The target is an NAD-dependent epimerase/dehydratase domain-containing protein from Mesangiospermae.

Target sequence: MSKVCVTGAAGYIASWLVKKLLERGCTVHGTLRNLGDEKKAGLLRGLPGAAERLVLFEADIYDAASFEPAIQGCEFVFLVATPLQHNSGSSKVTTH

Starting nanobody (numbered sequentially, not by an antibody scheme): QVQLQESGGGLVQPGGSLRLSCAASGLTSGSPIMGWFRQAPGKEREFVAMIFRAVGIADYADSVKGRFTISRDNGKNTVYLQMDSLKPEDTAVYYCAAPKGSLPGDFGEESFDSWGQGTQVTVSS

Folding the sequences together gives this model.
């Protein structure tokens, strides 16, 4: 059973990938900037298979060491595009 | 710098098949996903298909589900779009696209920063 890390797991593409990995039977390590964000964490924890195979970690893209717990033991790591591009990218996310 | 090269376009009759290829090089050879967009005359460029290269997971636009199949050969840094049961409305320039090493935020064309030159697919009798 593959173990996969997806950073920024509540992002539009990232959450879709988490869902598909869980459906495939993978264990998924997802990172969020803030685990206390119940909207984002709740979205991910509500995915089918998440209770058994999704583990959420708090990690900050400005602190590379913060990702180490999530990456440990993972066969693949999917890094999301940087949020430093906070202007134009966010306006397109709402069209889906 | 063009790092994606499409091939395989052409003229085909309705119901026919084509297979497009996209070879990635340079920075795009490490991209976590690759995808296909298309643009018909007078229309906006639209998403067709994409594949997560490491795991082989793919997604498709509703208009092509069941007819198109995206696949990859990571040893050749190439993705393929097998297009079956082609219809006149599939006529378009098909573009290969990739982000440079990171997942994009969404499937919008603005989230992909590397594009091929496009290959024409024409479906007509």
């Amino acid at each position: 059973m593959s173990k996969v890390c997806v950073t920024g797991a509540a992002g539009y593409i990232a959450s879709w990938l988490v869902k598909k990995l869980l459906e495939r039977g993978c264990t998924v390590h997802g990172t969020l900037r803030n685990l206390g964000d119940e909207k984002k964490a709740g979205l991910l924890r509500g995915l089918p298979g998440a209770a058994e195979r999704l583990v959420l970690f708090e990690a900050d893209i400005y602190d590379a060491a913060s990702f180490e717990p999530a990456i440990q033991g993972c066969e693949f790591v999917f890094l999301v595009a940087t949020p430093l591009q906070h202007n134009s990218g966010s306006s397109k996310v709402t069209t889906h | 710098q063009v790092q994606l090269q499409e091939s395989g376009g052409g003229l085909v009759q309705p119901g026919g098949s084509l297979r497009l290829s996209c070879a990635a090089s340079g920075l795009t050879s490490g991209s976590p996903i690759m995808g296909w967009f298309r643009q018909a005359p007078g229309k906006e460029r639209e998403f067709v298909a994409m594949i997560f290269r490491a795991v082989g997971i793919a997604d498709y636009a509703d208009s092509v589900k069941g007819r198109f199949t995206i696949s990859r050969d990571n040893g050749k840094n190439t993705v393929y779009l097998q297009m079956d049961s082609l219809k006149p409305e599939d006529t378009a320039v098909y573009y290969c696209a990739a982000p440079k090493g990171s997942l994009p935020g969404d499937f919008g064309e603005e989230s992909f920063d590397s594009w091929g030159q496009g290959t024409q697919v024409t479906v007509s009798s």

All structures and effects described here are computational, so each outcome is a prediction and not an assay result.

The first mutant, L103I/P104N, was predicted to diminish binding. In the parent, CDR3 residue L103 lay against target F78 and V80 and formed main-chain hydrogen bonds with L79 and A81, while P104 touched target I13. The mutant could not be placed reliably on the target. Changing a side chain's branching and removing the adjacent proline may have unsettled the loop, and the starting design remained the parent.

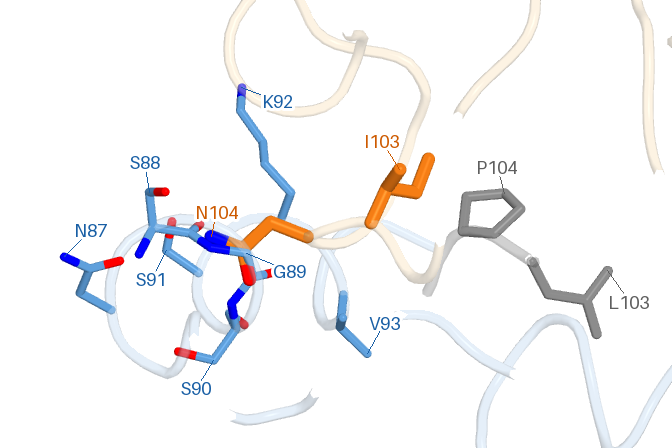
L103I/P104N laid onto the parent's pose near target N87 to V93, with old side chains in gray, new ones in orange and target residues in blue. Throughout, dashed lines are the polar contacts of just the one model drawn; the discussion ignores those that don't recur across predictions.

With F52L/L103D/F107M/G108N, predicted binding was reduced. F52 in CDR2 had packed against target I13, W16, L17 and F78, and F107 against I13, whereas G108 had no consistent partner. No dependable pose emerged. Placing a carboxylate beside target F78 and V80 was plausibly costly, as was losing two aromatic rings, and the mutant was dropped.

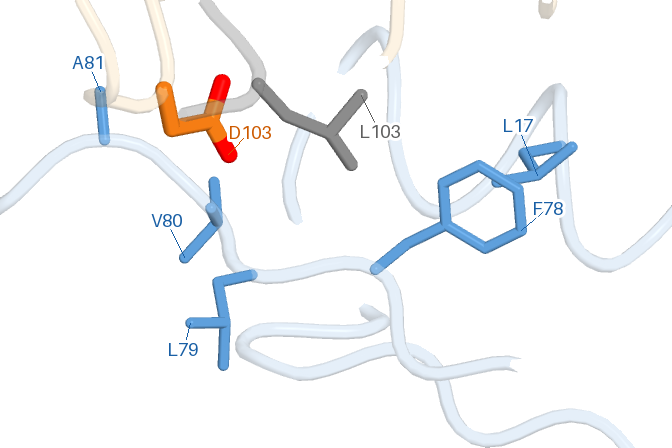
L103D laid onto the parent's pose, with target L17 and F78 to A81.

P32Q/S102I/L103I was predicted to boost binding and became the parent. In CDR1, P32 had only grazed target F78, but Q32 hydrogen-bonded to the backbone of V77. I102 kept the serine's contact with target A81 and added L79, while I103 also gained L79 and preserved both main-chain bonds. The pose shifted, loosening P104 from target I13 and D106 from Y12. A firmer hold along this largely hydrophobic stretch probably outweighed those losses, although no single mutation could be credited.

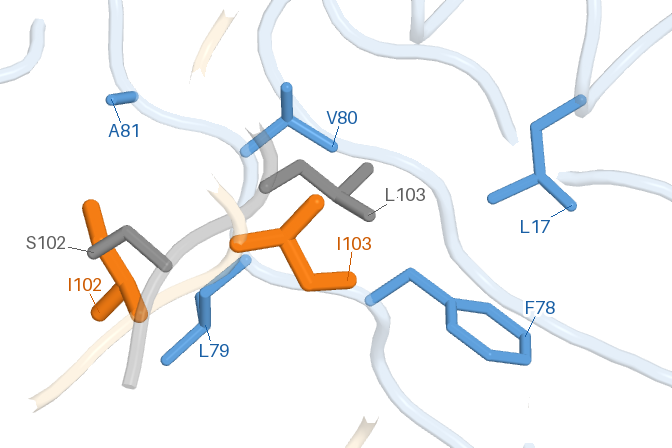
L103I and S102I with target L17 and F78 to A81.

The modelled interface deteriorated sharply with A54S/P104N, which was discarded. A54 in CDR2 had rested on target F76, and P104 now only brushed target I13, V80 and A81. The mutant had no reliable pose. Such modest contacts did not explain so large a loss, though removing the proline may have altered the loop's shape.

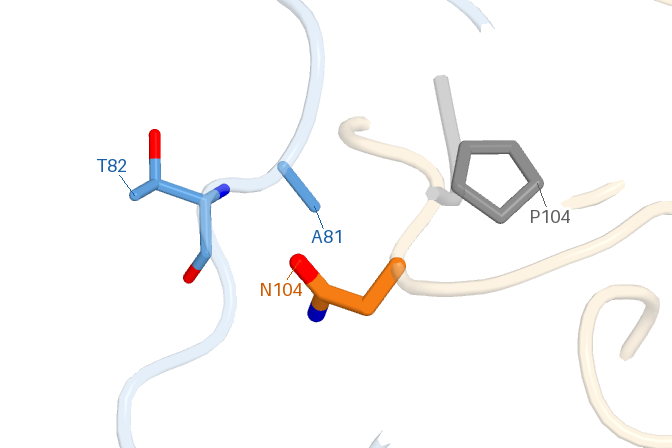
P104N laid onto the parent's pose, with target A81 and T82.

I57K/I103L/D106L was expected to hurt binding badly and was not kept. I57 in CDR2 had sat among target W16, K20, L21 and R24, so a lysine there would bring positive charge close to two basic side chains. I103L restored the original leucine beside target F78 to V80, and D106 had made only glancing contacts. Without a credible pose, charge repulsion remained only a possible cause.

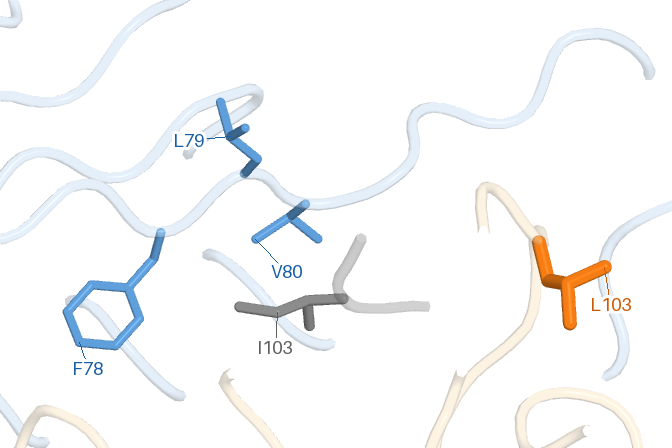
I103L laid onto the parent's pose, with target F78, L79 and V80.

F52I/I57D/P104T also greatly reduced predicted binding, leaving the parent in place. The mutant, which could not be positioned with confidence, lacked the ring that had met target W16, L17 and F78, as well as the lightly engaged proline. Aspartate at binder position 57 might have complemented target K20 and R24, but it would be a poor partner for W16 and L21. With both charges now tried, this position appeared to prefer a nonpolar group, though neither was tested alone.

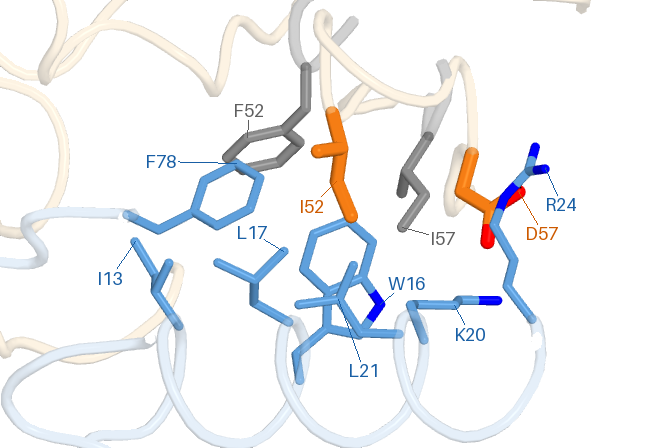
I57D and F52I with target I13, W16, L17, K20, L21, R24 and F78.

For G30S/P104N/G105Q/F107L, predicted binding was improved, and all four mutations were carried forward. G105 had scarcely reached the target. The Q105 side chain hydrogen-bonded to the backbone of target G8, Y12, I13 and A14, its main chain bonded to I13 and A81, and it packed against neighbors including G11 and V80. An amide can both donate and accept hydrogen bonds, which suits exposed backbone where a loop enters a helix.

N104 touched target P83, L107 retained I13, and S30 made no consistent contact. The pose moved, and I102 lost its packing on target L79 and A81. Q105 was the likeliest source of the gain, but N104, present in two rejected mutants, was evidently acceptable in this setting.

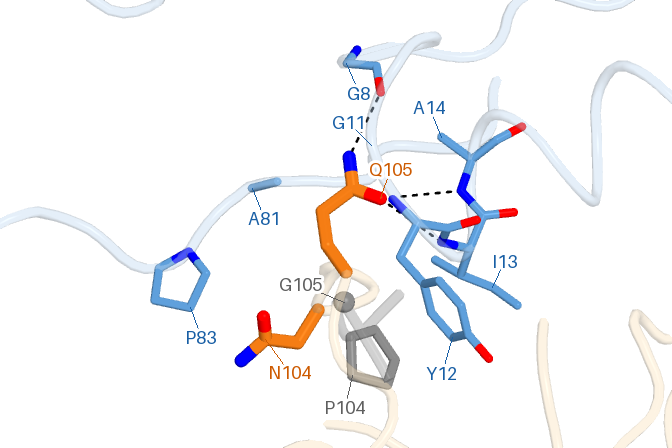
G105Q and P104N with target G8, G11 to A14, A81 and P83.

M50V/Q105Y was predicted to diminish binding severely and was rejected. M50 in CDR2 had packed on target W16, which the shorter valine might not reach. Tyrosine is bulkier than glutamine and could hardly reproduce the amide's bonds to target G8 and Y12 to A14. No trustworthy pose was available to check either idea.

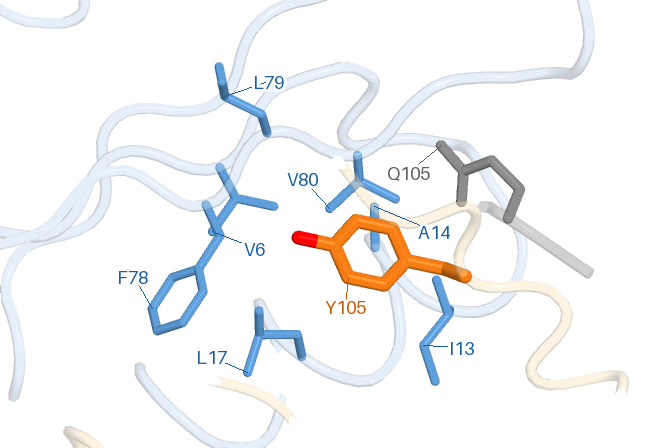
Q105Y laid onto the parent's pose, with target V6, I13, A14, L17 and F78 to V80.

The modelled interface improved with A54S/F112Y, which became the parent. S54 lay on target F76 as the alanine had, and neither phenylalanine nor tyrosine at binder position 112 engaged the target consistently. M50 lost its packing on target W16. The contacts did not account for the gain, but they showed that serine, previously rejected alongside P104N, could fit here.

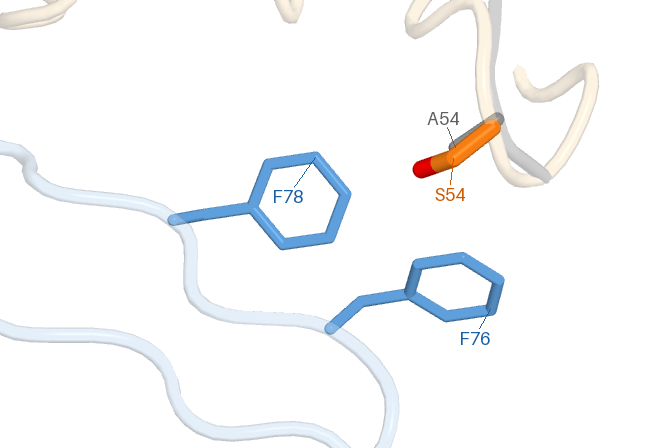
A54S with target F76 and F78.

Predicted binding fell steeply with F52Y/N104P/Q105L, and the parent was retained. The mutant had no convincing pose. Leucine approaches glutamine in size but cannot form side-chain hydrogen bonds, so the links to target G8 and Y12 to A14 could not have survived. Y52 also brought a hydroxyl to the nonpolar patch of target W16, L17 and F78, while proline replaced an asparagine that by then made only light contact.

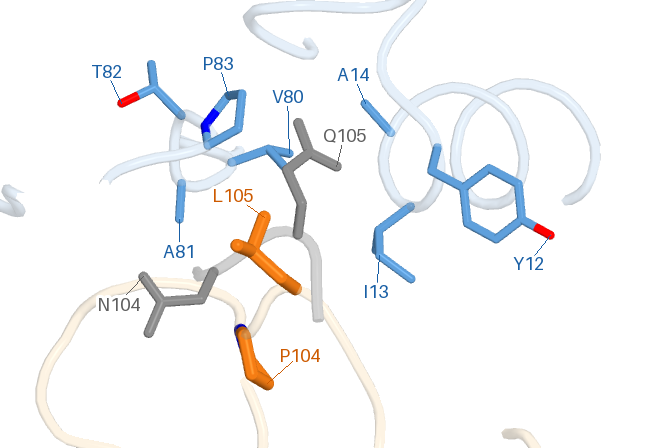
Q105L and N104P with target Y12 to A14 and V80 to P83.

F52L/G56L/G101P/D106L was expected to hurt binding greatly and was set aside. F52 had been the only firm contact among the four, with G56 skimming target R24, G101 skimming L79 and D106 lacking a steady partner. The complex could not be modelled reliably. Losing the ring may have weakened packing on target W16, L17 and F78, and replacing two glycines may have strained the loops.

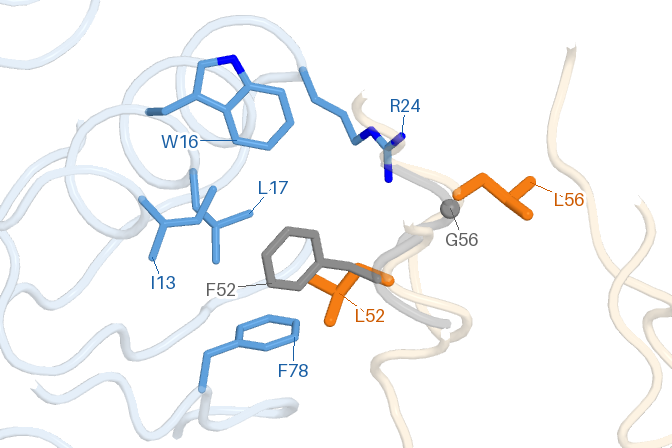
F52L and G56L laid onto the parent's pose, with target I13, W16, L17, R24 and F78.

With G101L/Q105R, the modelled interface deteriorated markedly, and neither mutation was kept. Arginine is polar, but it is longer than glutamine, charged, and unable to accept hydrogen bonds through its side chain. It probably fitted poorly against the target backbone around Y12 to A14, while L101 added bulk near target L79. The pose was too uncertain to distinguish these effects.

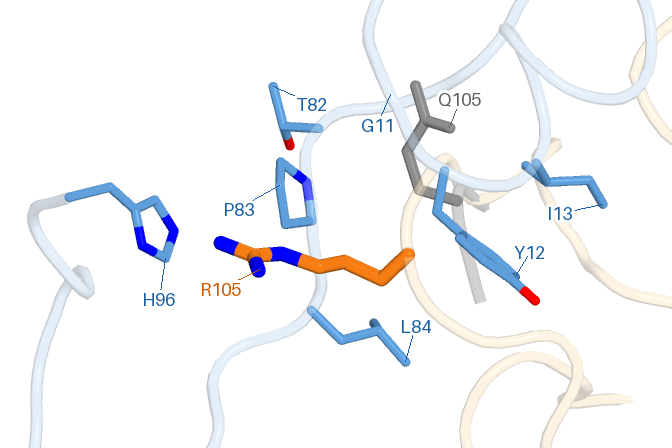
Q105R with target G11 to I13, T82 to L84 and H96.

V55A/G56L/G101V/N104Y caused a large reduction in predicted binding and was discarded. V55 in CDR2 had packed against target L21, F76 and F78, with its backbone bonded to R24, and alanine would fill less of that hydrophobic space. The other mutations enlarged residues that had only brushed the target. No reliable pose was obtained, so lost packing and loop distortion both remained possible.

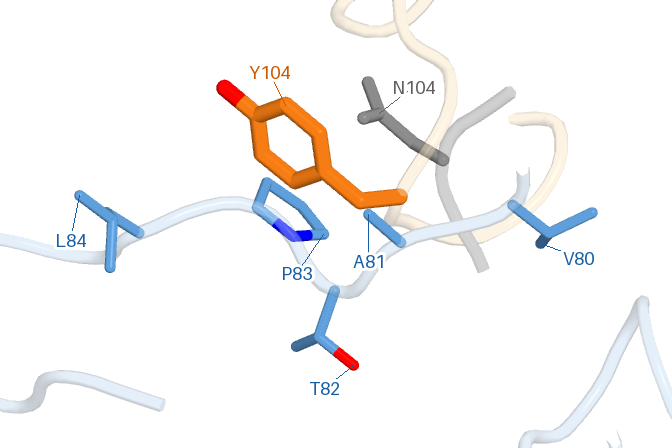
N104Y laid onto the parent's pose, with target V80 to L84.

P99T/D113A was predicted to boost binding substantially and was adopted as the parent. Neither CDR3 position made steady contact with the target before or after mutation. Elsewhere, Q32 gained packing on target L79, M50 regained W16, and I102 reached V80. The effect was therefore probably indirect, perhaps because removing a proline and a charge near the base of CDR3 let the loop settle more favorably.

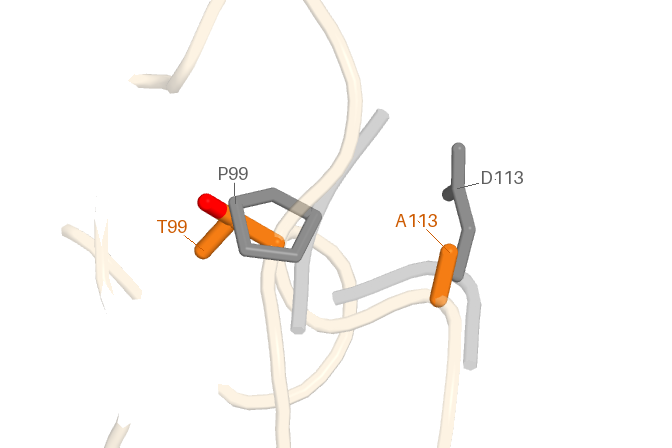
P99T and D113A, with no target residue close enough to be drawn.

For Q32T/F52W/D59T, predicted binding was greatly reduced, so the parent stood. Q32 had packed on target F78 and L79 and hydrogen-bonded to the L79 backbone, but the shorter threonine kept only F78. W52 retained target L17 and F78 while exchanging W16 for I13, and T59 touched W16 as the aspartate had. Although N104 gained target P83, M50 lost W16, I102 lost V80 and Q105 lost a bond to A81, suggesting a generally poorer fit.

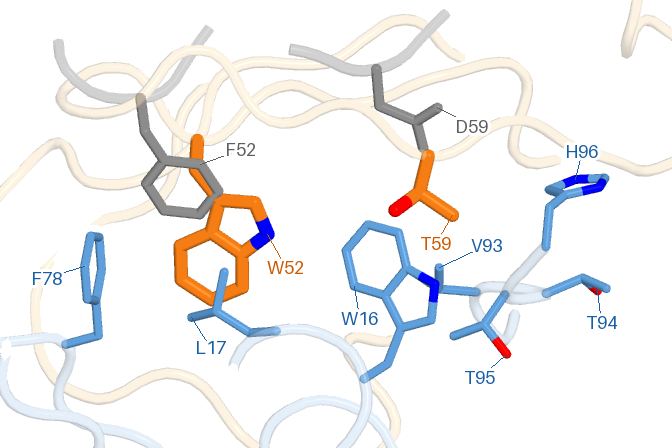
F52W and D59T with target W16, L17, F78 and V93 to H96.

Q32F/F52Y/G101E was predicted to diminish binding strongly and was not carried forward. F32 touched target F78 but lost both the packing and the hydrogen bond at L79. Y52 kept target L17 and F78 but not W16, and E101, like the glycine, hardly touched L79. Packing also lapsed between I57 and target L17, I102 and V80, and Q105 and P83. As in the preceding mutant, losing the Q32 bond and the contact between residue 52 and target W16 may have mattered.

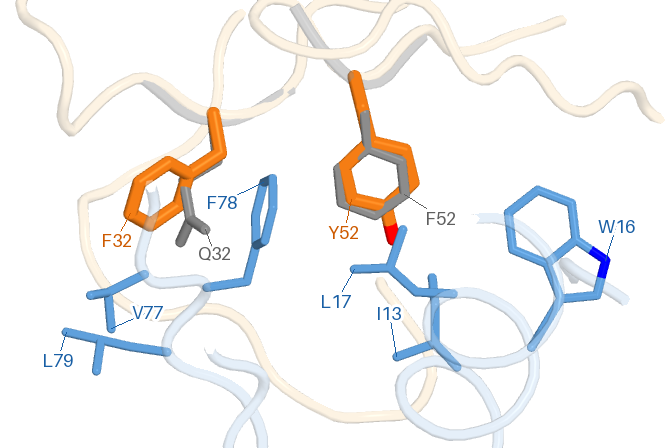
F52Y and Q32F with target I13, W16, L17 and V77 to L79, the parent being laid onto the mutant's pose.

The modelled interface deteriorated greatly with S54G/V55G/G56P, which was rejected. G54 barely reached target F76, and G55 lost the valine's packing on L21, F76 and F78 along with its backbone bond to R24. P56 remained marginal, while Q32 stopped packing on target F78 and L79. Stripping side chains from the CDR2 tip probably left this hydrophobic patch poorly covered.

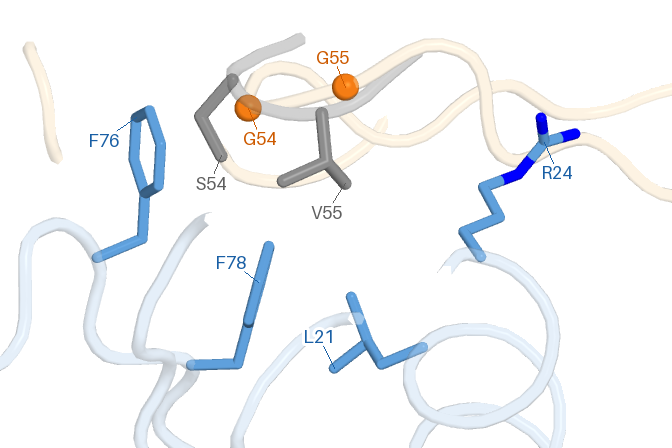
V55G and S54G with target L21, R24, F76 and F78.

I103F/Q105Y was expected to hurt binding considerably, and the parent was kept. F103 preserved the main-chain bonds to target L79 and A81 and the contact with V80. Y105 kept its main-chain bond to target I13 and packed on Y12, P83 and K92, but all the glutamine's side-chain hydrogen bonds were gone. Q32 also moved from target L79 to bond with V77. Aromatic packing seemed unable to replace the amide, consistent with the other substitutions of Q105.

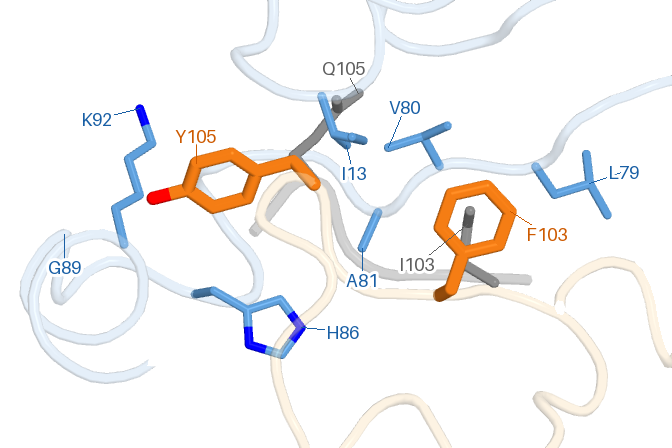
Q105Y and I103F with target I13, L79 to A81, H86, G89 and K92, the parent being laid onto the mutant's pose.

F52Y/V55I/I102E reduced predicted binding and was not adopted. Y52 again lacked contact with target W16. I55 kept target L21, F78 and the backbone bond to R24, but lost F76. E102 touched target L79, V80 and A81 just as the isoleucine had, although a charged group would suit these nonpolar residues less well. Any of the three could have contributed.

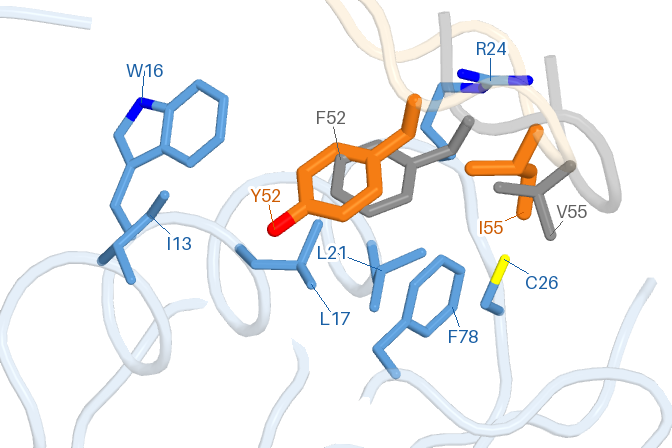
V55I and F52Y with target I13, W16, L17, L21, R24, C26 and F78.

The best design overall was the parent established by P99T/D113A, which also carried G30S, P32Q, A54S, S102I, L103I, P104N, G105Q, F107L and F112Y. Its interface was modelled with confidence, and its predicted binding was greatly improved over the starting nanobody.

Final sequence: QVQLQESGGGLVQPGGSLRLSCAASGLTSSSQIMGWFRQAPGKEREFVAMIFRSVGIADYADSVKGRFTISRDNGKNTVYLQMDSLKPEDTAVYYCAATKGIINQDLGEESYASWGQGTQVTVSS

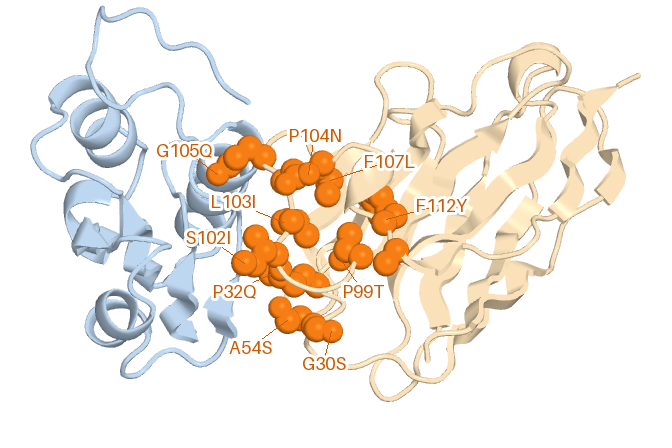
The whole final complex, with the target in pale blue, the binder in pale orange and side chains that differ from the start as orange spheres.

The predictions favored a binder that combined hydrophobic packing with hydrogen bonds to the target backbone. In CDR2, F52, V55 and I57 covered the patch formed by target W16, L17, L21, F76 and F78, with M50 and D59 flanking W16 and a small residue at position 54 resting on F76. In CDR3, isoleucines at 102 and 103 lay along target L79 to A81, with residue 103 pairing through its main chain, and L107 covered target I13. Glutamine was favored at binder positions 32 and 105, reaching the backbone of target L79 and of the region around G8 to A14, respectively.

The predictions disfavored mutants that replaced either glutamine or F52, shrank V55, introduced charge at binder positions 57, 102 or 103, or substituted G56 or G101. Because mutations were always combined, these preferences remain inferences. Finally, the largest predicted gain came from T99 and A113, which made no steady target contact, suggesting that the residues supporting CDR3 deserve as much attention as those touching the target.